User: The target is S-adenosylmethionine decarboxylase proenzyme from Weeksellaceae.

Target sequence: MNPLSSKGLHILLTLETESEDLLLDSKGFLMFTEEILKTREVEIVGVTNHIFENNSFTSAVILKESHLCIHTWPEFKQLTFDVFLCNYTQDNTEKVEQIADEVVQYFKANTIQKHKIYR

Starting nanobody: QLQLVESGGGLVQAGGSLRLSCTASGFPSAMGWFRQGPGKEREFVASIFRSGGLTNYADSVKGRFTISRDNAKNTLYLQMNSLKSEDTAVYYCAARDVDIDTVTGKLEIKEYWGKGTRVTVSS

Predicted complex (target, then binder):
């Protein structure tokens, strides 16, 4: 056990994008998410996904070391996203930043809001 | 069961071009091409997601190969230009999709492979 674990980084994003097809493709997002997490040795332990009447979606991805969530708003060409990894046995700060950056690139997005919280 | 059928392989001179096709029996979230040269392990060539036009390429083919898909026809293409002898390989169409296991809540990756099409680049 590592008694010097630091607070984990939680990044919260509000993004806008002109790529409306991506806001309607929950399986595409989950496929992409699995790939970028696997590359960084972040294990997915569970997923809940819901598709709304307008084909927007919410995904909650449970990670061995915390979570990642998304909600898409096709009517506003926007999405909200957050990722949090605990620093229990290692410092995951860089992974959190990289995952958030990959999501911005995936959606071809402009960042409207970004919050970094250590908890 | 998703089925993938490749076509378009053949013999071409170095510097030439070929276009490979792969017809899918469904609409997977991602498709791609892999290749296996003589005495080598299978290696990634290119991939494309069904939405957003997101593509990825191996460094060895960037600028020479172009991947595309026609979602209406469930067909994947690989345009191969400026071919080199090192591009000689069996080219495999691949597909990946995701499901959520309703019992465990786990994300399941499904992988599908074609039988391959042979490309030979002569000097």

Model: All structures and binding outcomes here are predicted, not measured.

User: The first trial is p.Asp99Glu, at a binder residue with no steady target contact. Is the variant predicted to bind less or more avidly than the start?

Model: About equally avidly. The longer Glu99 finds no lasting partner either. The starting design remains the template, the best design so far, on which each trial builds.

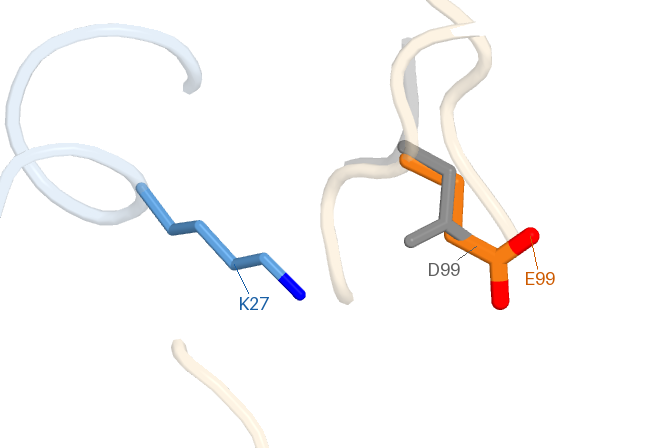
Binder mutation p.Asp99Glu is shown with target Lys27, with the old side chain gray, the new one orange and the target blue. Throughout, dashed lines are the polar contacts of just the one model drawn; a bond that most other predictions lack is treated as absent in the text.

User: Binder Phe49 rests against target Met31 and Phe32. Does p.Phe49Tyr bring stronger predicted binding?

Model: No, it roughly matches the template. Tyr49 keeps those contacts, touches target Tyr106 and hydrogen-bonds to target Glu35. The bond may only repay the cost of taking the hydroxyl out of water.

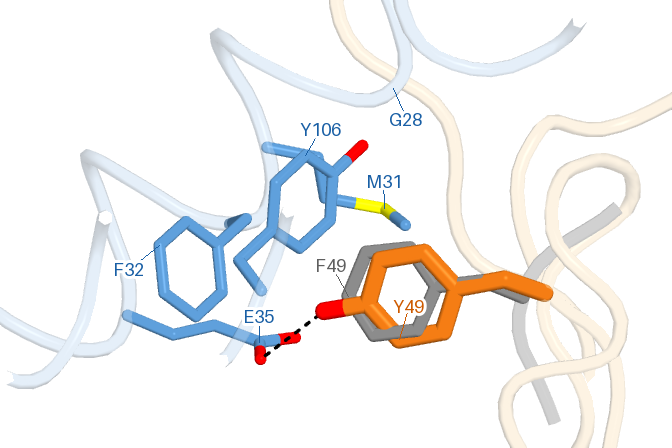
Mutation p.Phe49Tyr appears with target Met31, Phe32, Glu35 and Tyr106.

User: Binder Gly105 shares a backbone hydrogen bond with target Val47. Would p.Gly105Asn compromise the hold?

Model: Unlikely; the hold is predicted to tighten, and Asn105 joins the template. It makes the same backbone bond, while binder Ser29 now touches target Met31. That contact also arises in both earlier trials, so the contacts leave the gain unexplained.

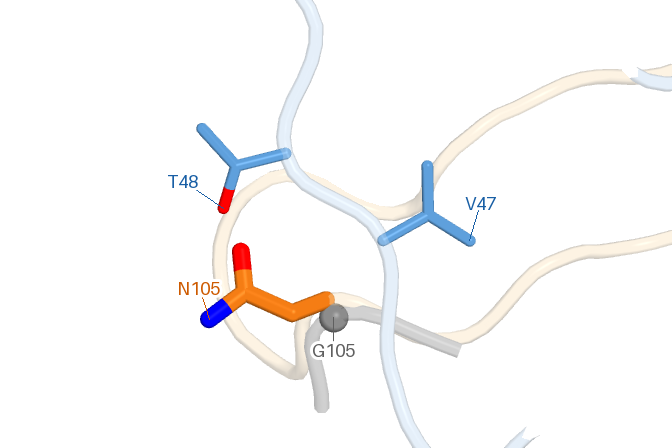
Mutation p.Gly105Asn appears with target Val47 and Thr48.

User: Binder Arg96 forms salt bridges with target Glu34 and Glu35. Would dropping p.Arg96Lys from the panel mean missing a better binder?

Model: No, predicted binding is about the same. Lys96 loses both bridges but leans on target Met31, as does binder Ile109, which may compensate.

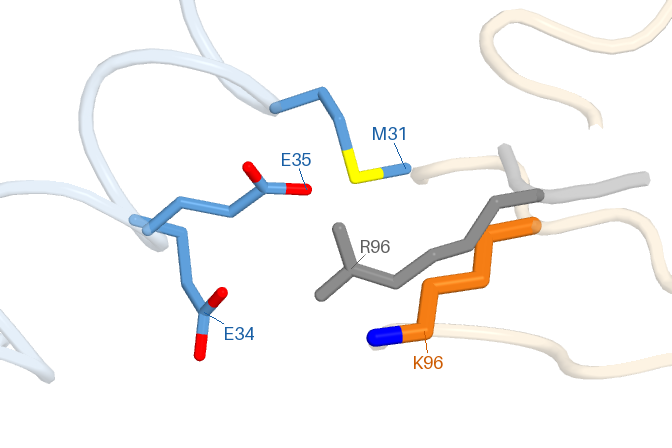
Mutation p.Arg96Lys appears with target Met31, Glu34 and Glu35.

User: In this template, binder Phe49 touches target Met31, Phe32 and Tyr106. Does p.Phe49Tyr now bind less or more avidly?

Model: About equally avidly, by prediction. The hydrogen bond to target Glu35 again brings no clear benefit, suggesting that the ring does the useful work.

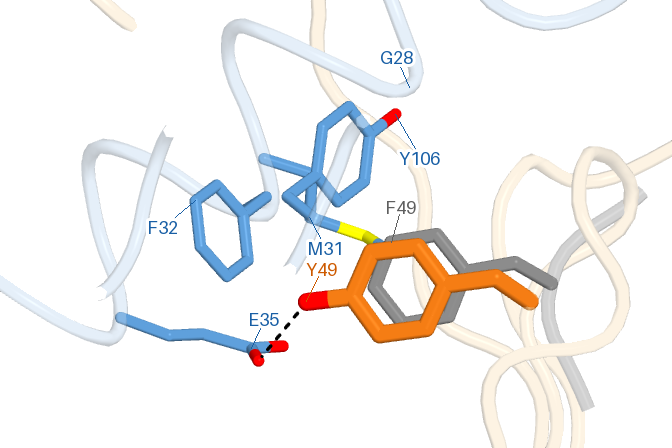
Mutation p.Phe49Tyr is drawn among target Met31, Phe32, Glu35 and Tyr106.

User: Binder Ser51 touches target Asp21 and Leu22 and hydrogen-bonds to target Asp25. Does p.Ser51Arg strengthen binding?

Model: No, computed binding stays near the template's. Arg51 keeps only the Asp21 contact, and binder Gly52 loses its backbone bond to that residue. A positive charge near the acidic patch may offset these losses.

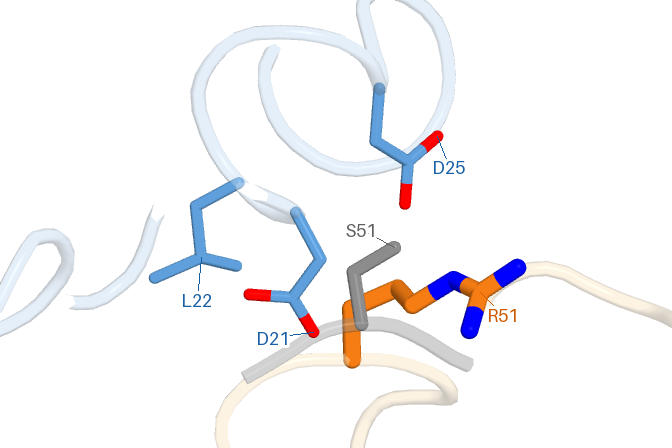
Mutation p.Ser51Arg appears with target Asp21, Leu22 and Asp25.

User: Binder Asn105 pairs with the backbone of target Val47. Would p.Asn105Tyr loosen the hold?

Model: Unlikely; the modelled hold stays about the same. Tyr105 keeps the bond to this target strand, so the earlier gain probably needs no chemistry unique to asparagine. Asn105 stays.

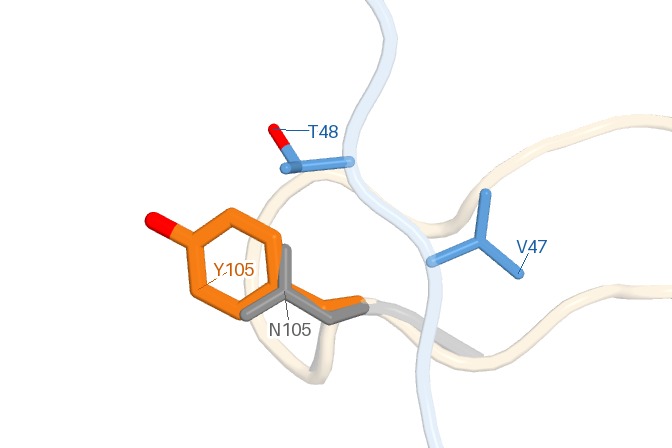
Mutation p.Asn105Tyr appears with target Val47 and Thr48.

User: I'm tempted to drop p.Asp97Glu + p.Lys106Tyr. Binder Asp97 only grazes target Lys27 and Met31, and binder Lys106 grazes target Val45. Would I miss a better binder?

Model: No, it is expected to bind about the same. Both replacements remain at the fringe of the interface, probably too loosely engaged to matter.

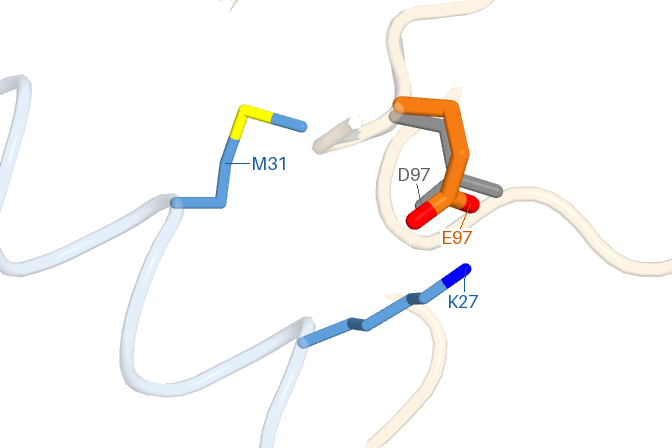
Mutation p.Asp97Glu appears with target Lys27 and Met31.

User: Binder Ser51 meets target Asp21, Leu22 and Asp25, while binder Val98 lies against target Lys27 and Met31. Does p.Ser51Asn + p.Val98Pro bind less or more avidly?

Model: More avidly in the prediction, so both mutations enter the template. Asn51 retains the Asp21 contact and the hydrogen bond to Asp25, and Pro98 adds target Leu30 to valine's partners. Proline may stiffen the loop against the target helix, but neither mutation is tested alone.

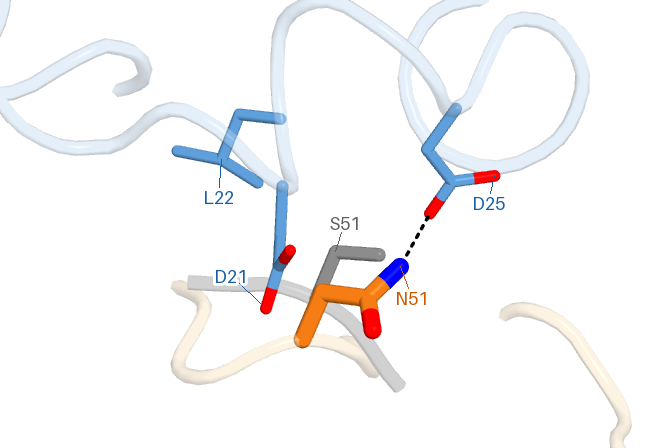
Mutation p.Ser51Asn appears with target Asp21, Leu22 and Asp25.

User: Binder Leu107 contacts target Glu34 and Val47, and binder Ile109 contacts target Met31 and Glu34. Would p.Leu107His + p.Ile109Leu compromise the hold?

Model: Yes, the predicted hold is far weaker, and the variant cannot be placed reliably on the target. Polar histidine may suit Val47 poorly, or leucine's different branching at 109 may disturb the fit; the trial cannot separate them.

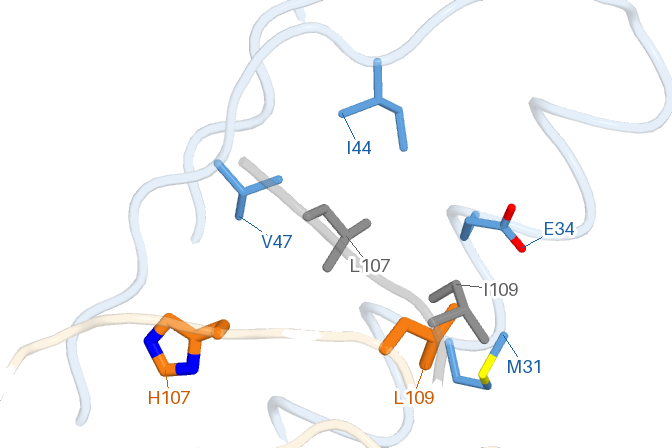
The p.Leu107His + p.Ile109Leu variant is laid onto the earlier design's pose, with target Met31, Glu34, Ile44 and Val47.

User: Binder Asp97 just brushes target Lys27 and Met31. Does p.Asp97Arg bring stronger binding?

Model: No, predicted binding weakens sharply. Arg97 brushes only Met31, and binder Asn51 and Gly52 lose their hydrogen bonds to target Asp25 and Lys108, respectively. Since glutamate is tolerated here, a positive charge near Lys27 may be shifting the binder.

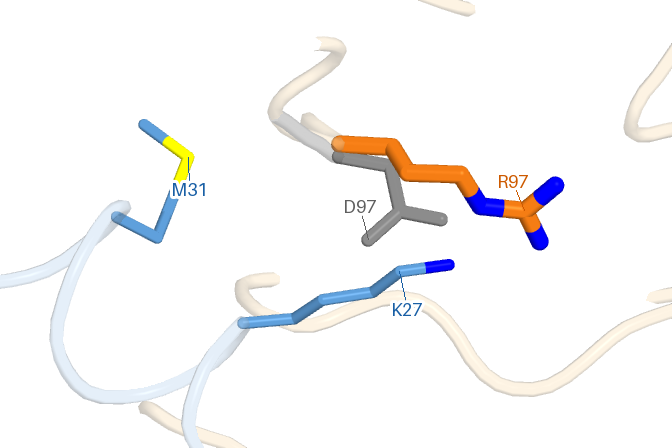
Mutation p.Asp97Arg appears with target Lys27 and Met31.

User: Binder Ala30 hardly reaches target Met31, while binder Ile109 rests on target Met31 and Glu34. Would skipping p.Ala30Lys + p.Ile109Val mean missing a better binder?

Model: Yes, keep it; it is predicted to bind better and becomes the template. Lys30 forms a salt bridge with target Glu35, and the smaller Val109 preserves isoleucine's contacts. The new charge pair is a plausible cause, though its effect is not isolated.

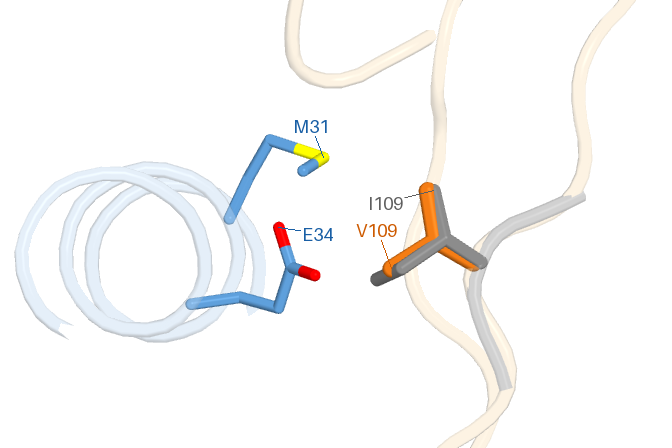
Mutation p.Ile109Val appears with target Met31 and Glu34.

User: Binder Ser29 touches target Met31, and binder Arg50 forms a salt bridge with target Asp25. Does p.Ser29Tyr + p.Arg50His bind less or more avidly?

Model: Far less avidly, as modelled. Tyr29 spreads over target Asp25, Lys27, Gly28 and Met31, and both new residues hydrogen-bond to Asp25. However, the salt bridge disappears, along with the hydrogen bonds from binder Asn51 and Gly52. Added bulk, lost charge or both may unseat that loop.

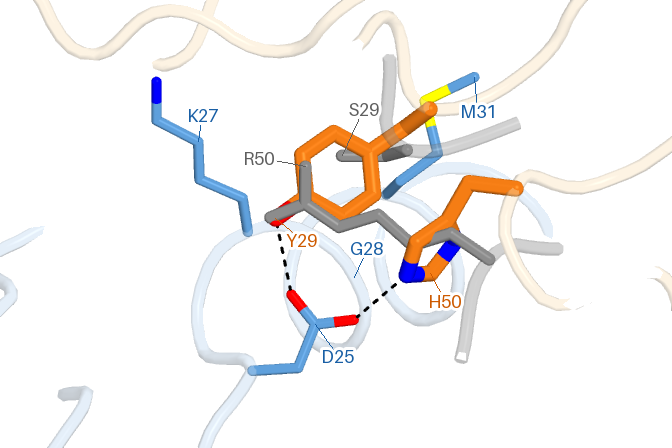
Mutations p.Ser29Tyr + p.Arg50His appear with target Asp25, Lys27, Gly28 and Met31.

User: Binder Asn51 touches target Asp21 and hydrogen-bonds to target Asp25. Binder Arg96 touches target Met31 and pairs with target Glu35, near target Lys38. Does p.Asn51Asp + p.Arg96Lys strengthen binding?

Model: No, computed binding weakens. Lys96 keeps the Met31 contact and the bridge, but Asp51 loses the hydrogen bond and puts negative charge beside both target aspartates. Repulsion is the likelier cause, since p.Arg96Lys alone is neutral on an earlier template.

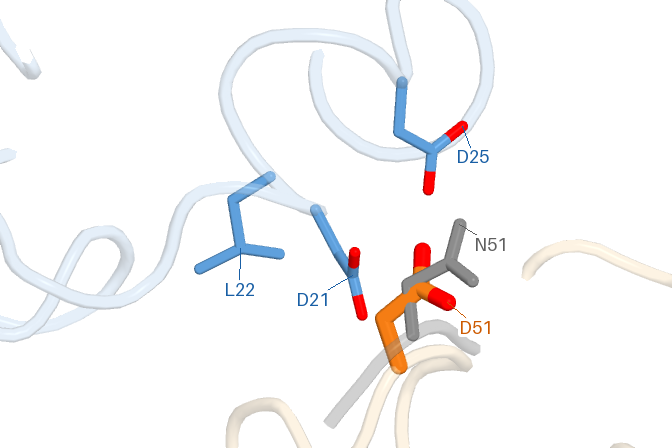
Mutation p.Asn51Asp appears with target Asp21, Leu22 and Asp25.

User: Binder Ser29 lies against target Met31, and binder Val103 has no consistent partner. Would p.Ser29Ile + p.Val103Asp compromise the hold?

Model: Yes, it is predicted to loosen. Ile29 reaches target Lys27, Gly28 and Met31, while Asp103 stays unengaged. Binder Asp97 loses a salt bridge to Lys27, perhaps through crowding by isoleucine, though the new charge at 103 could also matter.

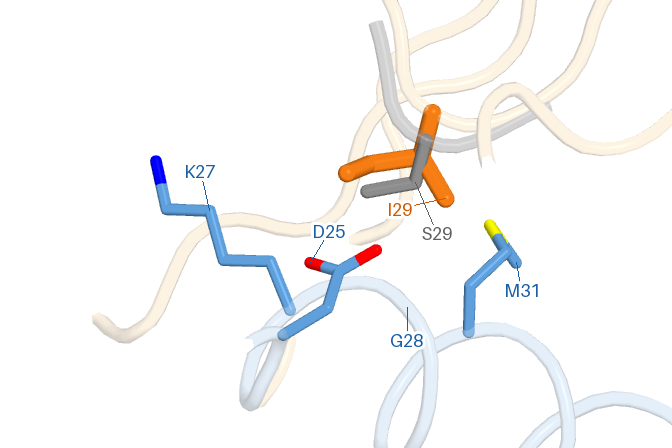
Mutation p.Ser29Ile appears with target Asp25, Lys27, Gly28 and Met31.

User: I'm tempted to drop p.Ser29Glu + p.Gly53Tyr. Binder Ser29 contacts target Met31, and binder Gly53 skims target Leu22. Would I miss a better binder?

Model: No, drop it; predicted binding declines steeply. Glu29 hydrogen-bonds to the backbone of target Gly28 but sits near acidic target Asp25. Tyr53 touches target Leu22 and bonds to target Asp21, while binder Gly52 loses its bond to target Lys108. Repulsion or the loss of a flexible glycine may outweigh the new contacts.

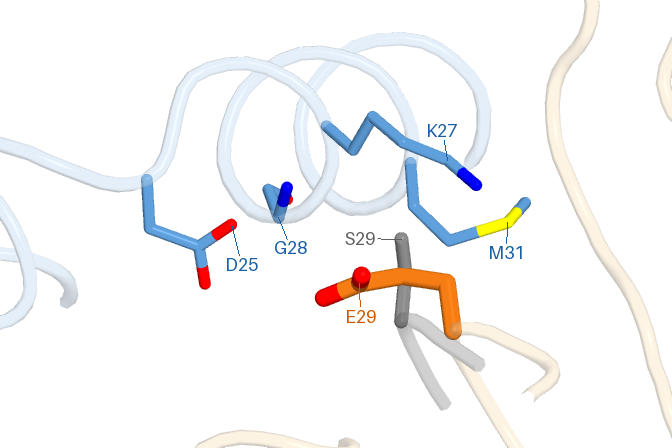
Mutation p.Ser29Glu appears with target Asp25, Lys27, Gly28 and Met31.

User: Binder Ser29 meets target Met31, and binder Lys30 pairs with target Glu35. Does p.Ser29Trp + p.Lys30Arg bind less or more avidly?

Model: Far less avidly by prediction, with no dependable placement from which to read contacts. Arginine preserves the charge, so tryptophan's bulk is the more obvious suspect, though unproven.

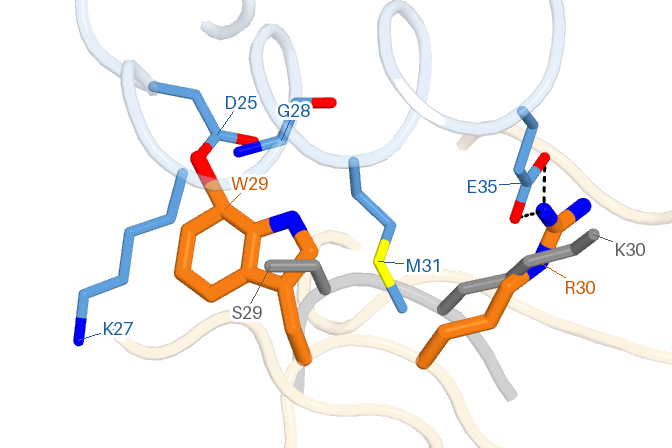
Mutations p.Ser29Trp + p.Lys30Arg appear with target Asp25, Lys27, Met31 and Glu35.

User: Which design is best overall?

Model: The template carrying p.Ala30Lys + p.Ser51Asn + p.Val98Pro + p.Gly105Asn + p.Ile109Val. It is predicted to bind far better than the start, with a confidently modelled interface.

Final sequence: QLQLVESGGGLVQAGGSLRLSCTASGFPSKMGWFRQGPGKEREFVASIFRNGGLTNYADSVKGRFTISRDNAKNTLYLQMNSLKSEDTAVYYCAARDPDIDTVTNKLEVKEYWGKGTRVTVSS

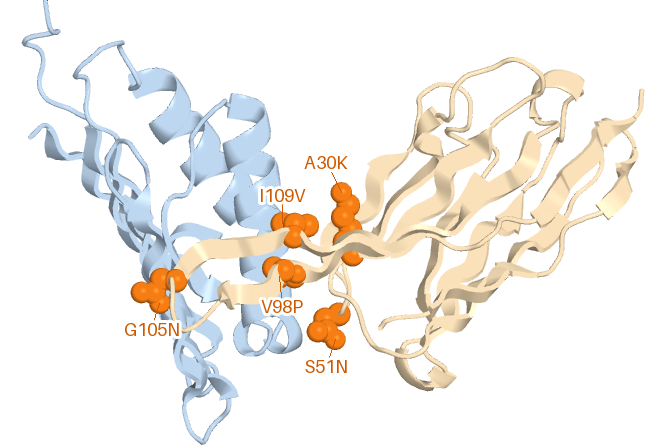
The whole final complex shows the target in pale blue, the binder in pale orange and the side chains changed from the start as orange spheres.

User: What does this target want from a binder?

Model: The predictions favor nonpolar cover around target Leu30, Met31, Phe32 and Val47. On the binder, that means an aromatic ring at 49, Pro98, and aliphatic side chains at 54, 100, 107 and 109.

Around that core, they favor complementary charges: binder Lys30 and Arg96 facing target Glu35, binder Arg50 facing target Asp25, and an acid at binder 97 near target Lys27. Binder Asn51 offers Asp25 a neutral hydrogen bond. The binder backbone adds bonds from Gly52 to target Lys108 and from 105, where asparagine or tyrosine serves, to target Val47.

They argue against arginine at binder 97 and probably an acid at 51. Binder 29 seems best kept small and 107 nonpolar, though that evidence comes only from paired mutations. New contacts appear to be a poor trade when they disrupt the existing polar network.